Interviewer: How does the starting design sit on its target, a phage-associated homing endonuclease from Sporomusa ovata?

The target sequence is MVSYIPLTQGRVTIVDSEDYPMLAQCLWMFHCGYVRRVEKRKIVHMHRLLMNCPNELEVDHVNRNKLDNRKANLRIVTRQQNTFNKGSYLDSSSRYKGVSWHRRDQLWFSQLRLNNKNHYLGSYETEEIAAAAYNHYAKVYFGEYAVLNDVDAVDFKELRILKKKGMSKYRGVTYHKRSDKWIARITIDGRRISLGYFHNEVLAAKAYNEAFIKYRNGKEAPNAI

The starting minibinder is MTPKEAQALRLIEYNSQSLDLLEAGKPREALAKFRFVLMLVPDAPPEIQRGAKMALREIRRAQ

Computed backbone of the complex, before any changes:
């Protein structure tokens, strides 16, 4: 059961109905991105109060909605864990964490922010599959503290098959939308070398196999054709 | 999540979006969102009804 608490500036927060009698005795505001009040020159944050959070820890909103103060949506975390869970959903083309639309490629990008770096996870034809890719890697890196997108799980093998941008099922092969061609590339002595543009994915894969055997001392062709 | 919880979450999201529109000087768009919310949740908190009244007032002043 949920209850509404009106805030001074016209916004409304939701809370568990069991918490309403205690919370409704005070006037709350939405300020600096959180529901809070001032008490004797101290700032009291509703989410921290509800979790009885120690000073050295933080409280995270699992669904990232700071107006949703149901305890099921609140988790005590370290400052490092809270930073990992913050999305870059600012002026994003997607409602899903780590997902954005790339107009040039006409694909949904999936990215994960780790240690102040964005890590490219792949590009996919649907927003939901890109969101599922995010969920897979977020579970790997953040474990039980991961904030996941609300989408169906997709097995890792299936994610590899469904990946579209920059990926072929063949090693060294990528699709280049602007030219509508498949590119074969190989790394030799730390340099990435283009083997050409091909109208056919399999032809690009064959070119990579030949270069790998010739220049990388390969015993077997890397791509099964 | 229960249907009532999902409805409550949608209500606070729409209310916040409507206030953003009103603050951005788009009272007609804000009013449309406030009316949609009030249609779905007739017993919504008074703050949502106040927002709709504020948006309507701004529209009338522009006439």
């Amino acid at each position: 059961m949920v209850s509404y608490i009106p805030l001074t500036q016209g916004r409304v927060t939701i809370v568990d109905s069991e918490d309403y009698p205690m919370l409704a005795q005070c006037l709350w505001m939405f300020h600096c991105g959180y529901v809070r009040r001032v008490e004797k020159r101290k700032i009291v944050h509703m989410h921290r109060l509800l979790m009885n959070c120690p000073n050295e820890l933080e409280v995270d909103h699992v669904n990232r909605n700071k107006l949703d103060n149901r305890k099921a949506n609140l988790r005590i975390v370290t400052r490092q864990q809270n930073t990992f869970n913050k999305g870059s959903y600012l002026d994003s083309s997607s409602r899903y964490k780590g997902v954005s639309w790339h107009r040039r490629d006409q694909l949904w990008f999936s990215q994960l922010r780790l240690n102040n770096k964005n890590h490219y996870l792949g590009s996919y034809e649907t927003e939901e599959i890109a969101a599922a890719a995010y969920n897979h890697y977020a579970k790997v890196y953040f474990g039980e503290y991961a904030v996941l997108n609300d989408v169906d799980a997709v097995d890792f093998k299936e994610l590899r098959i469904l990946k579209k941008k920059g990926m072929s099922k063949y090693r060294g092969v990528t699709y280049h939308k602007r030219s509508d061609k498949w590119i074969a590339r190989i790394t030799i002595d730390g340099r990435r070398i283009s083997l050409g543009y091909f109208h056919n994915e399999v032809l690009a894969a064959k070119a990579y196999n030949e270069a790998f055997i010739k220049y990388r001392n390969g015993k077997e062709a890397p791509n099964a054709i | 999540m229960t249907p009532k919880e999902a409805q409550a979450l949608r209500l606070i999201e729409y209310n916040s979006q409507s206030l953003d529109l009103l603050e951005a000087g788009k009272p007609r768009e804000a009013l449309a969102k406030f009316r949609f919310v009030l249609m779905l949740v007739p017993d919504a908190p008074p703050e949502i009804q106040r927002g709709a009244k504020m948006a309507l007032r701004e529209i009338r002043r522009a006439q």

Designer: Mostly through its first helix. Binder Ile12 nestles against target Tyr4, Val12, Ile14 and Leu67, while binder Ser16, Asp20 and Glu23 engage target Arg11. The following loop and third helix also touch the target. All structures and outcomes here are model predictions, untested by experiment.

Interviewer: What happens with Glu5Gln, Leu19Asp and Glu47Thr in the binder?

Designer: They are predicted to weaken binding, and no reliable pose emerges. Gln5 lacks the charge for Glu5's salt bridge to target Arg70. Leu19 lay against target Gly10 and Arg11, and Glu47 against Pro6 and Gly10. Any of the three could be responsible.

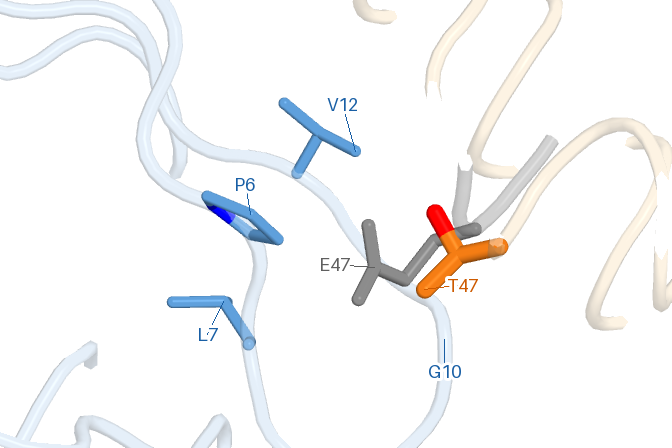
Glu47Thr overlaid on the starting pose near target Pro6 and Gly10, with the old side chain gray, the new one orange and target residues blue. Here and below, any dashes link polar atoms that lie close in one sampled model; the text goes by what most predictions agree on, which may be fewer bonds.

Interviewer: And Glu5Pro, Leu19Met and Asp20Glu?

Designer: The calculation disfavors them, leaving the placement uncertain. Proline gives up the salt bridge to target Arg70 and may strain the first helix. The other swaps keep their chemistry but change shape beside target Arg11.

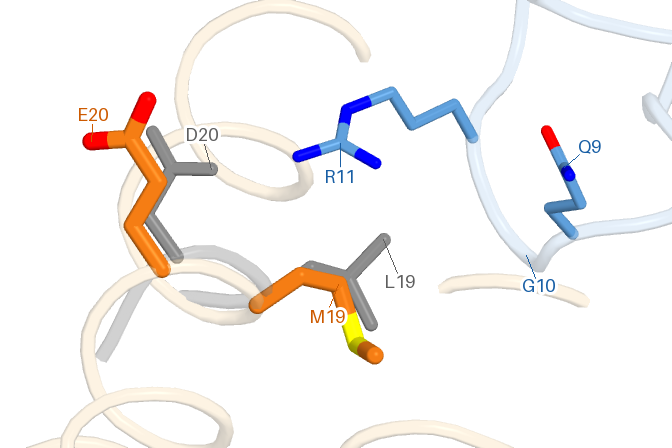
Leu19Met and Asp20Glu overlaid on the starting pose near target Gly10 and Arg11.

Interviewer: What about Met1Gln, Asp20Glu and Glu47Asp?

Designer: That variant is predicted to bind more weakly, with no dependable pose. Met1 only grazed target Arg70. Both acids keep their charge, so reach may matter: longer toward target Arg11, shorter toward Pro6.

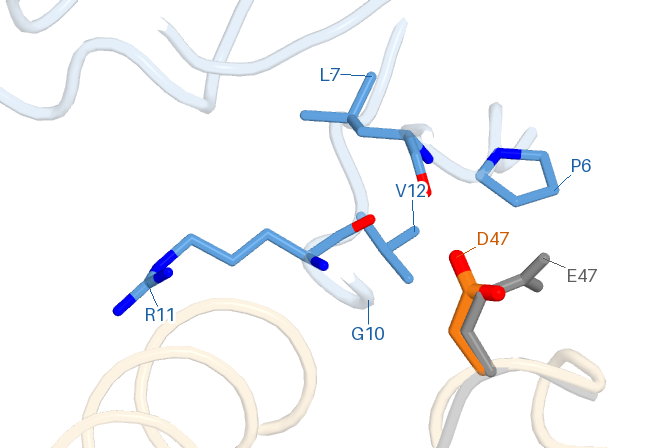
Glu47Asp overlaid on the starting pose near target Pro6 and Gly10.

Interviewer: Ala8Gln, Leu9Phe and Leu11Asp?

Designer: They are disfavored by the calculation, and the binder finds no convincing position. Ala8 and Leu11 both rested on target Tyr4, and Leu9 on Asp68. Extra bulk and a new charge plausibly disrupt this largely nonpolar patch.

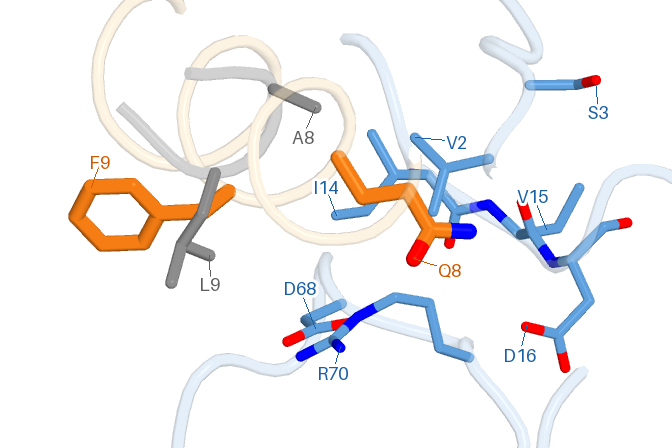
Leu9Phe and Ala8Gln overlaid on the starting pose near target Ile14 and Asp68.

Interviewer: Suppose Ala8Gln comes with Glu5Thr and Pro45Val?

Designer: Weaker binding is predicted, again without a trustworthy pose. Glutamine may crowd alanine's spot against target Tyr4 and Ile14. But the salt bridge to target Arg70 also goes, as does the loop proline that met Tyr4 and Val12.

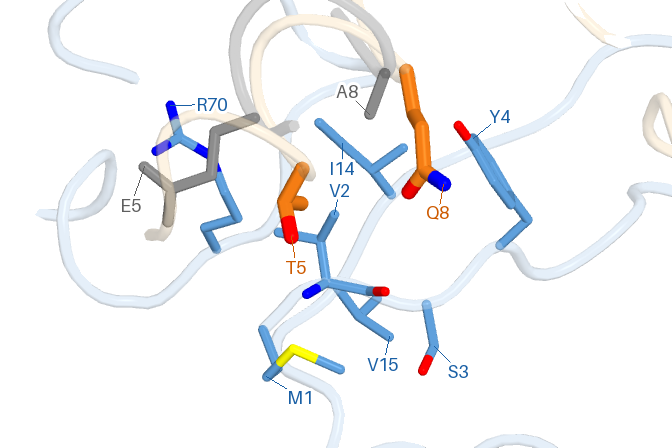
Ala8Gln and Glu5Thr overlaid on the starting pose near target Val2, Tyr4 and Ile14.

Interviewer: How do Leu9Ile, Leu38Glu and Met54Trp fare?

Designer: They are predicted to strengthen binding greatly, and this variant becomes the template. Ile9 keeps target Asp68 and adds Ile14. On the third helix, Met54 had no steady contact, whereas Trp54 lies against target Gln9 and Gly10, where glycine's exposed backbone may suit a flat ring. Glu38 makes no lasting target contact. The pose shifts, bringing binder Glu13 to target Asn65 and binder Ile48 to Tyr4, while binder Leu19 leaves Gly10. No single swap can claim the gain.

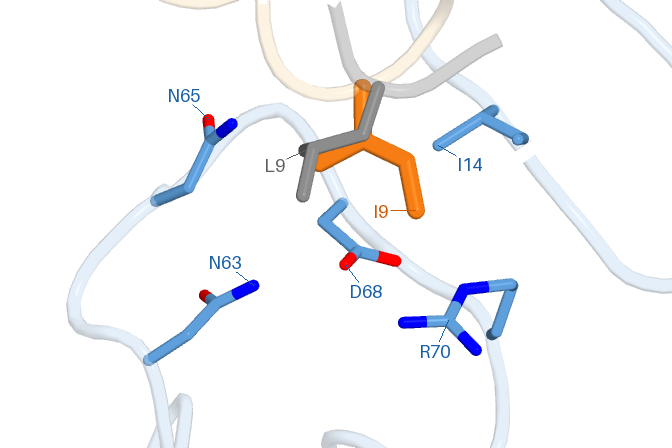
Leu9Ile near target Ile14 and Asp68.

Interviewer: From there, what about Ile9Leu, Gly51Ala and Trp54Tyr?

Designer: Predicted binding is about unchanged, so the template stays. Leu9 loses target Ile14, Ala51 settles onto Gly10, and Tyr54 still covers Gln9 and Gly10. The pose moves, trading other contacts too. Either aromatic ring seems acceptable, though gains and losses could be cancelling.

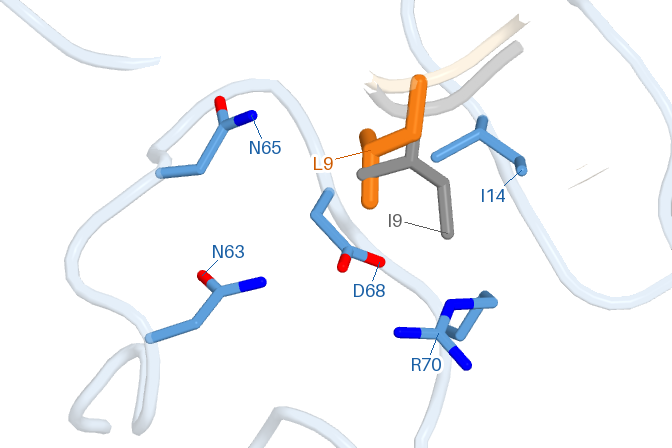
Ile9Leu near target Ile14 and Asp68.

Interviewer: Ile12Val, Asn15Lys and Ala52Gln?

Designer: The calculation strongly disfavors them and offers no reliable pose. Valine may underfill Ile12's hydrophobic site, and lysine may lose Asn15's hydrogen bond to the backbone of target Gly10. Ala52 only brushed that glycine, but glutamine needs more room.

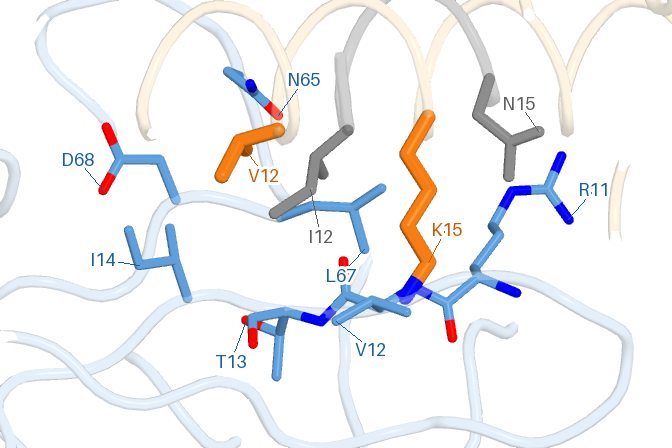
Ile12Val and Asn15Lys overlaid on the template's pose near target Arg11, Val12 and Leu67.

Interviewer: What of Ile12Tyr, Glu47Tyr and Trp54Gln?

Designer: Much weaker binding is predicted, with the placement unresolved. Tyrosine may fit Ile12's site poorly, another ring replaces Glu47 against target Tyr4 and Pro6, and the aromatic cover over target Gln9 and Gly10 disappears.

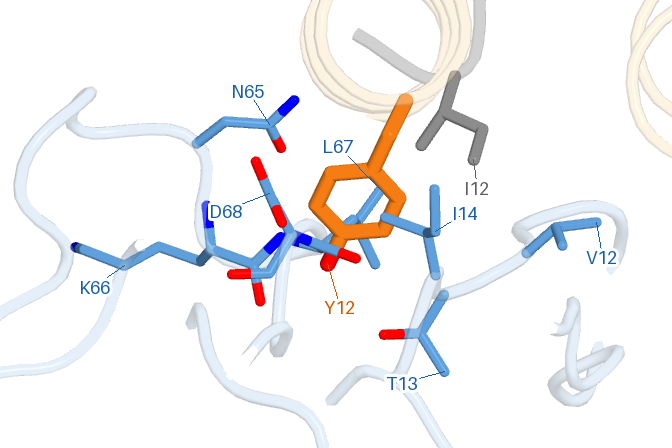
Ile12Tyr overlaid on the template's pose near target Val12, Ile14 and Leu67.

Interviewer: And Met1Leu, Glu23Met and Pro45Met?

Designer: These are predicted to weaken binding sharply, and no pose is convincing. Met23 cannot replace Glu23's salt bridge to target Arg11, and losing Pro45 may loosen the loop against target Tyr4. Met1 had little contact to lose.

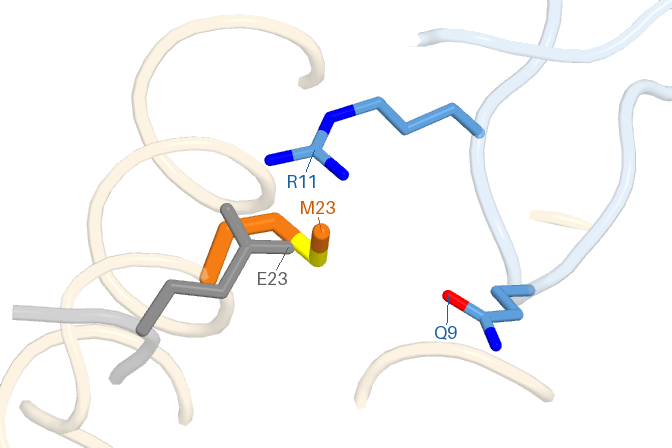
Glu23Met overlaid on the template's pose near target Gln9 and Arg11.

Interviewer: How about Ile12Leu, Glu23Asp and Ile48Gln?

Designer: The variant is predicted to bind far more weakly. In a shifted pose, Leu12 keeps target Val12, Ile14 and Leu67 but loses Tyr4. The shorter Asp23 hardly reaches target Arg11, forfeiting the salt bridge. Gln48 still meets target Tyr4 and Val12, but puts a polar group against them. Shape and reach seem to matter even in conservative swaps.

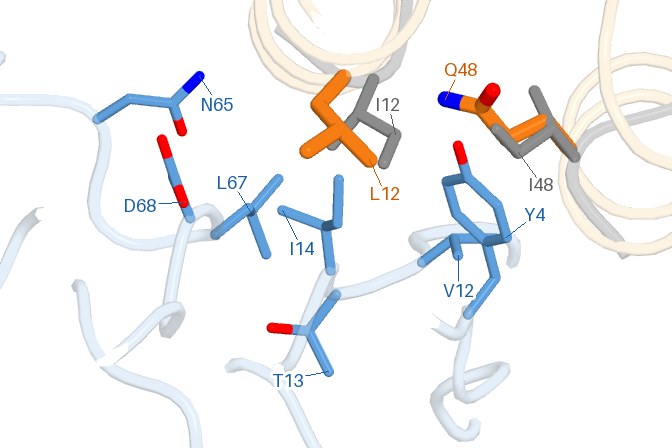
Ile12Leu and Ile48Gln near target Tyr4, Val12, Ile14 and Leu67.

Interviewer: What do Gln7Thr, Arg35Lys and Met39Ser do?

Designer: They are favored by the calculation and carry forward into the new template. None of these positions, on the first and second helices, steadily touches the target before or after. The pose shifts and binder Ile9 leaves target Asp68, but the contacts don't explain the gain.

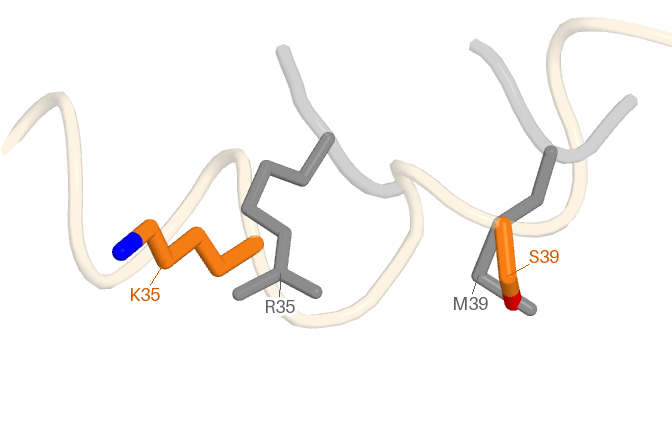
Met39Ser and Arg35Lys, with no target residue close enough to draw.

Interviewer: Gln17Met, Lys33Leu and Trp54Arg?

Designer: They are strongly disfavored by the calculation. Gln17 and Lys33 skimmed target Ser94 and Arg95, and their nonpolar replacements lose that touch. Arg54 still meets target Gln9 and Gly10, though perhaps less snugly than an aromatic ring. As the pose moves, binder Ile48 loses target Val12.

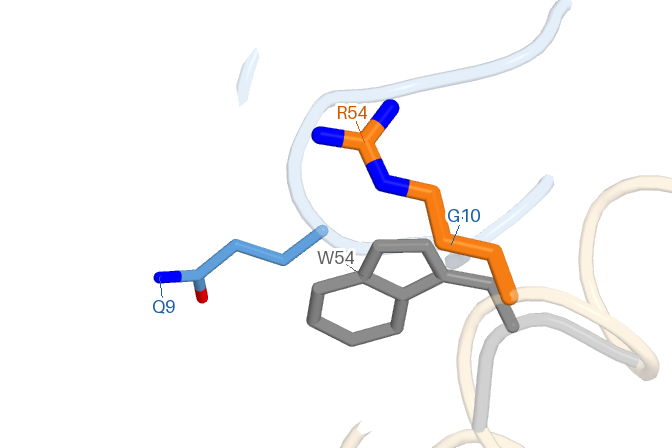
Trp54Arg near target Gln9 and Gly10.

Interviewer: What about Glu5Arg, Arg10Val and Glu47Arg?

Designer: Predicted binding weakens greatly, with no dependable pose. Val10 removes a like charge near target Arg95. However, Glu5 against target Val2 and Glu47 against Tyr4 both reverse charge, and Arg5 could be repelled by target Arg70.

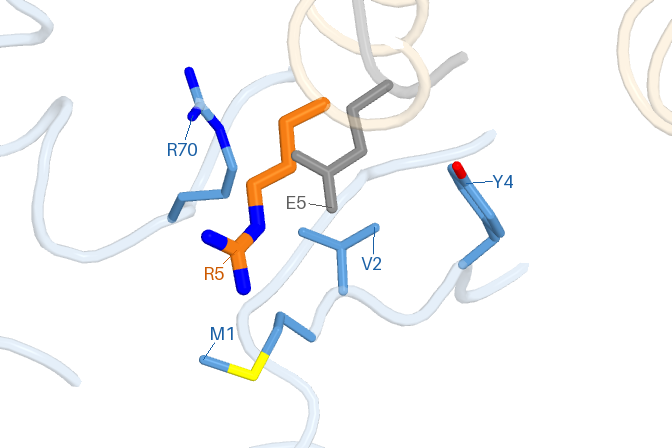
Glu5Arg overlaid on the template's pose near target Val2 and Arg70.

Interviewer: And Arg10Ile, Ile12Asp and Leu21Phe?

Designer: This variant is predicted to bind much more weakly, and its position is uncertain. Ile10 also removes the charge near target Arg95, but Asp12 puts an acid into a hydrophobic site, a likely cost. Phe21 adds bulk where leucine met target Ser92.

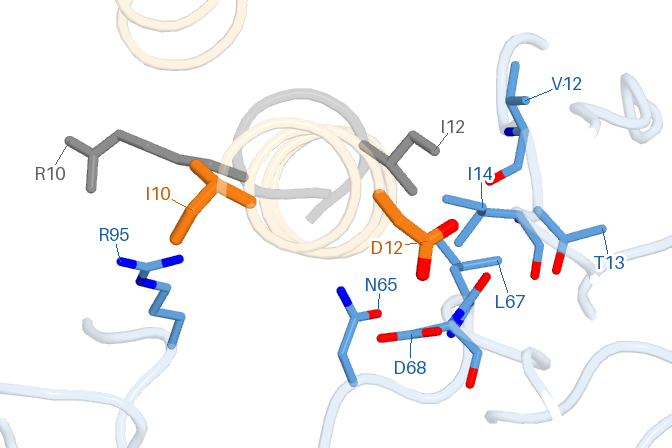
Ile12Asp and Arg10Ile overlaid on the template's pose near target Val12, Leu67 and Arg95.

Interviewer: Which design comes out best overall?

Designer: The one carrying Gln7Thr, Leu9Ile, Arg35Lys, Leu38Glu, Met39Ser and Met54Trp. It is predicted to bind far more tightly than the start, with a confidently modelled interface.

Its sequence is MTPKEATAIRLIEYNSQSLDLLEAGKPREALAKFKFVESLVPDAPPEIQRGAKWALREIRRAQ

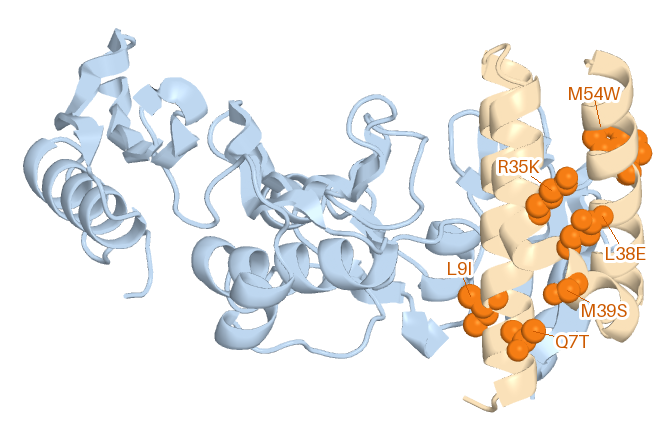
The final complex, with the target pale blue, the binder pale orange and side chains that differ from the start as orange spheres.

Interviewer: So what does this target want from a binder?

Designer: The predictions favor nonpolar cover for target Tyr4, Val12, Ile14 and Leu67, centered on binder Ile12 and supported by Ala8, Ile9 or Leu9, Pro45 and Ile48. For target Arg11, they favor hydrogen bonding from binder Ser16 and acids of suitable reach, Asp20 and Glu23. For target Gln9 and Gly10, they favor tryptophan or tyrosine at binder position 54, with Asn15 bonding to the glycine's backbone.

They argue against replacing binder Ile12, adding polar side chains to the nonpolar patch, shortening or neutralizing Glu23, and giving up Glu5 or Glu47. Since every variant combines swaps, each of these preferences is an inference.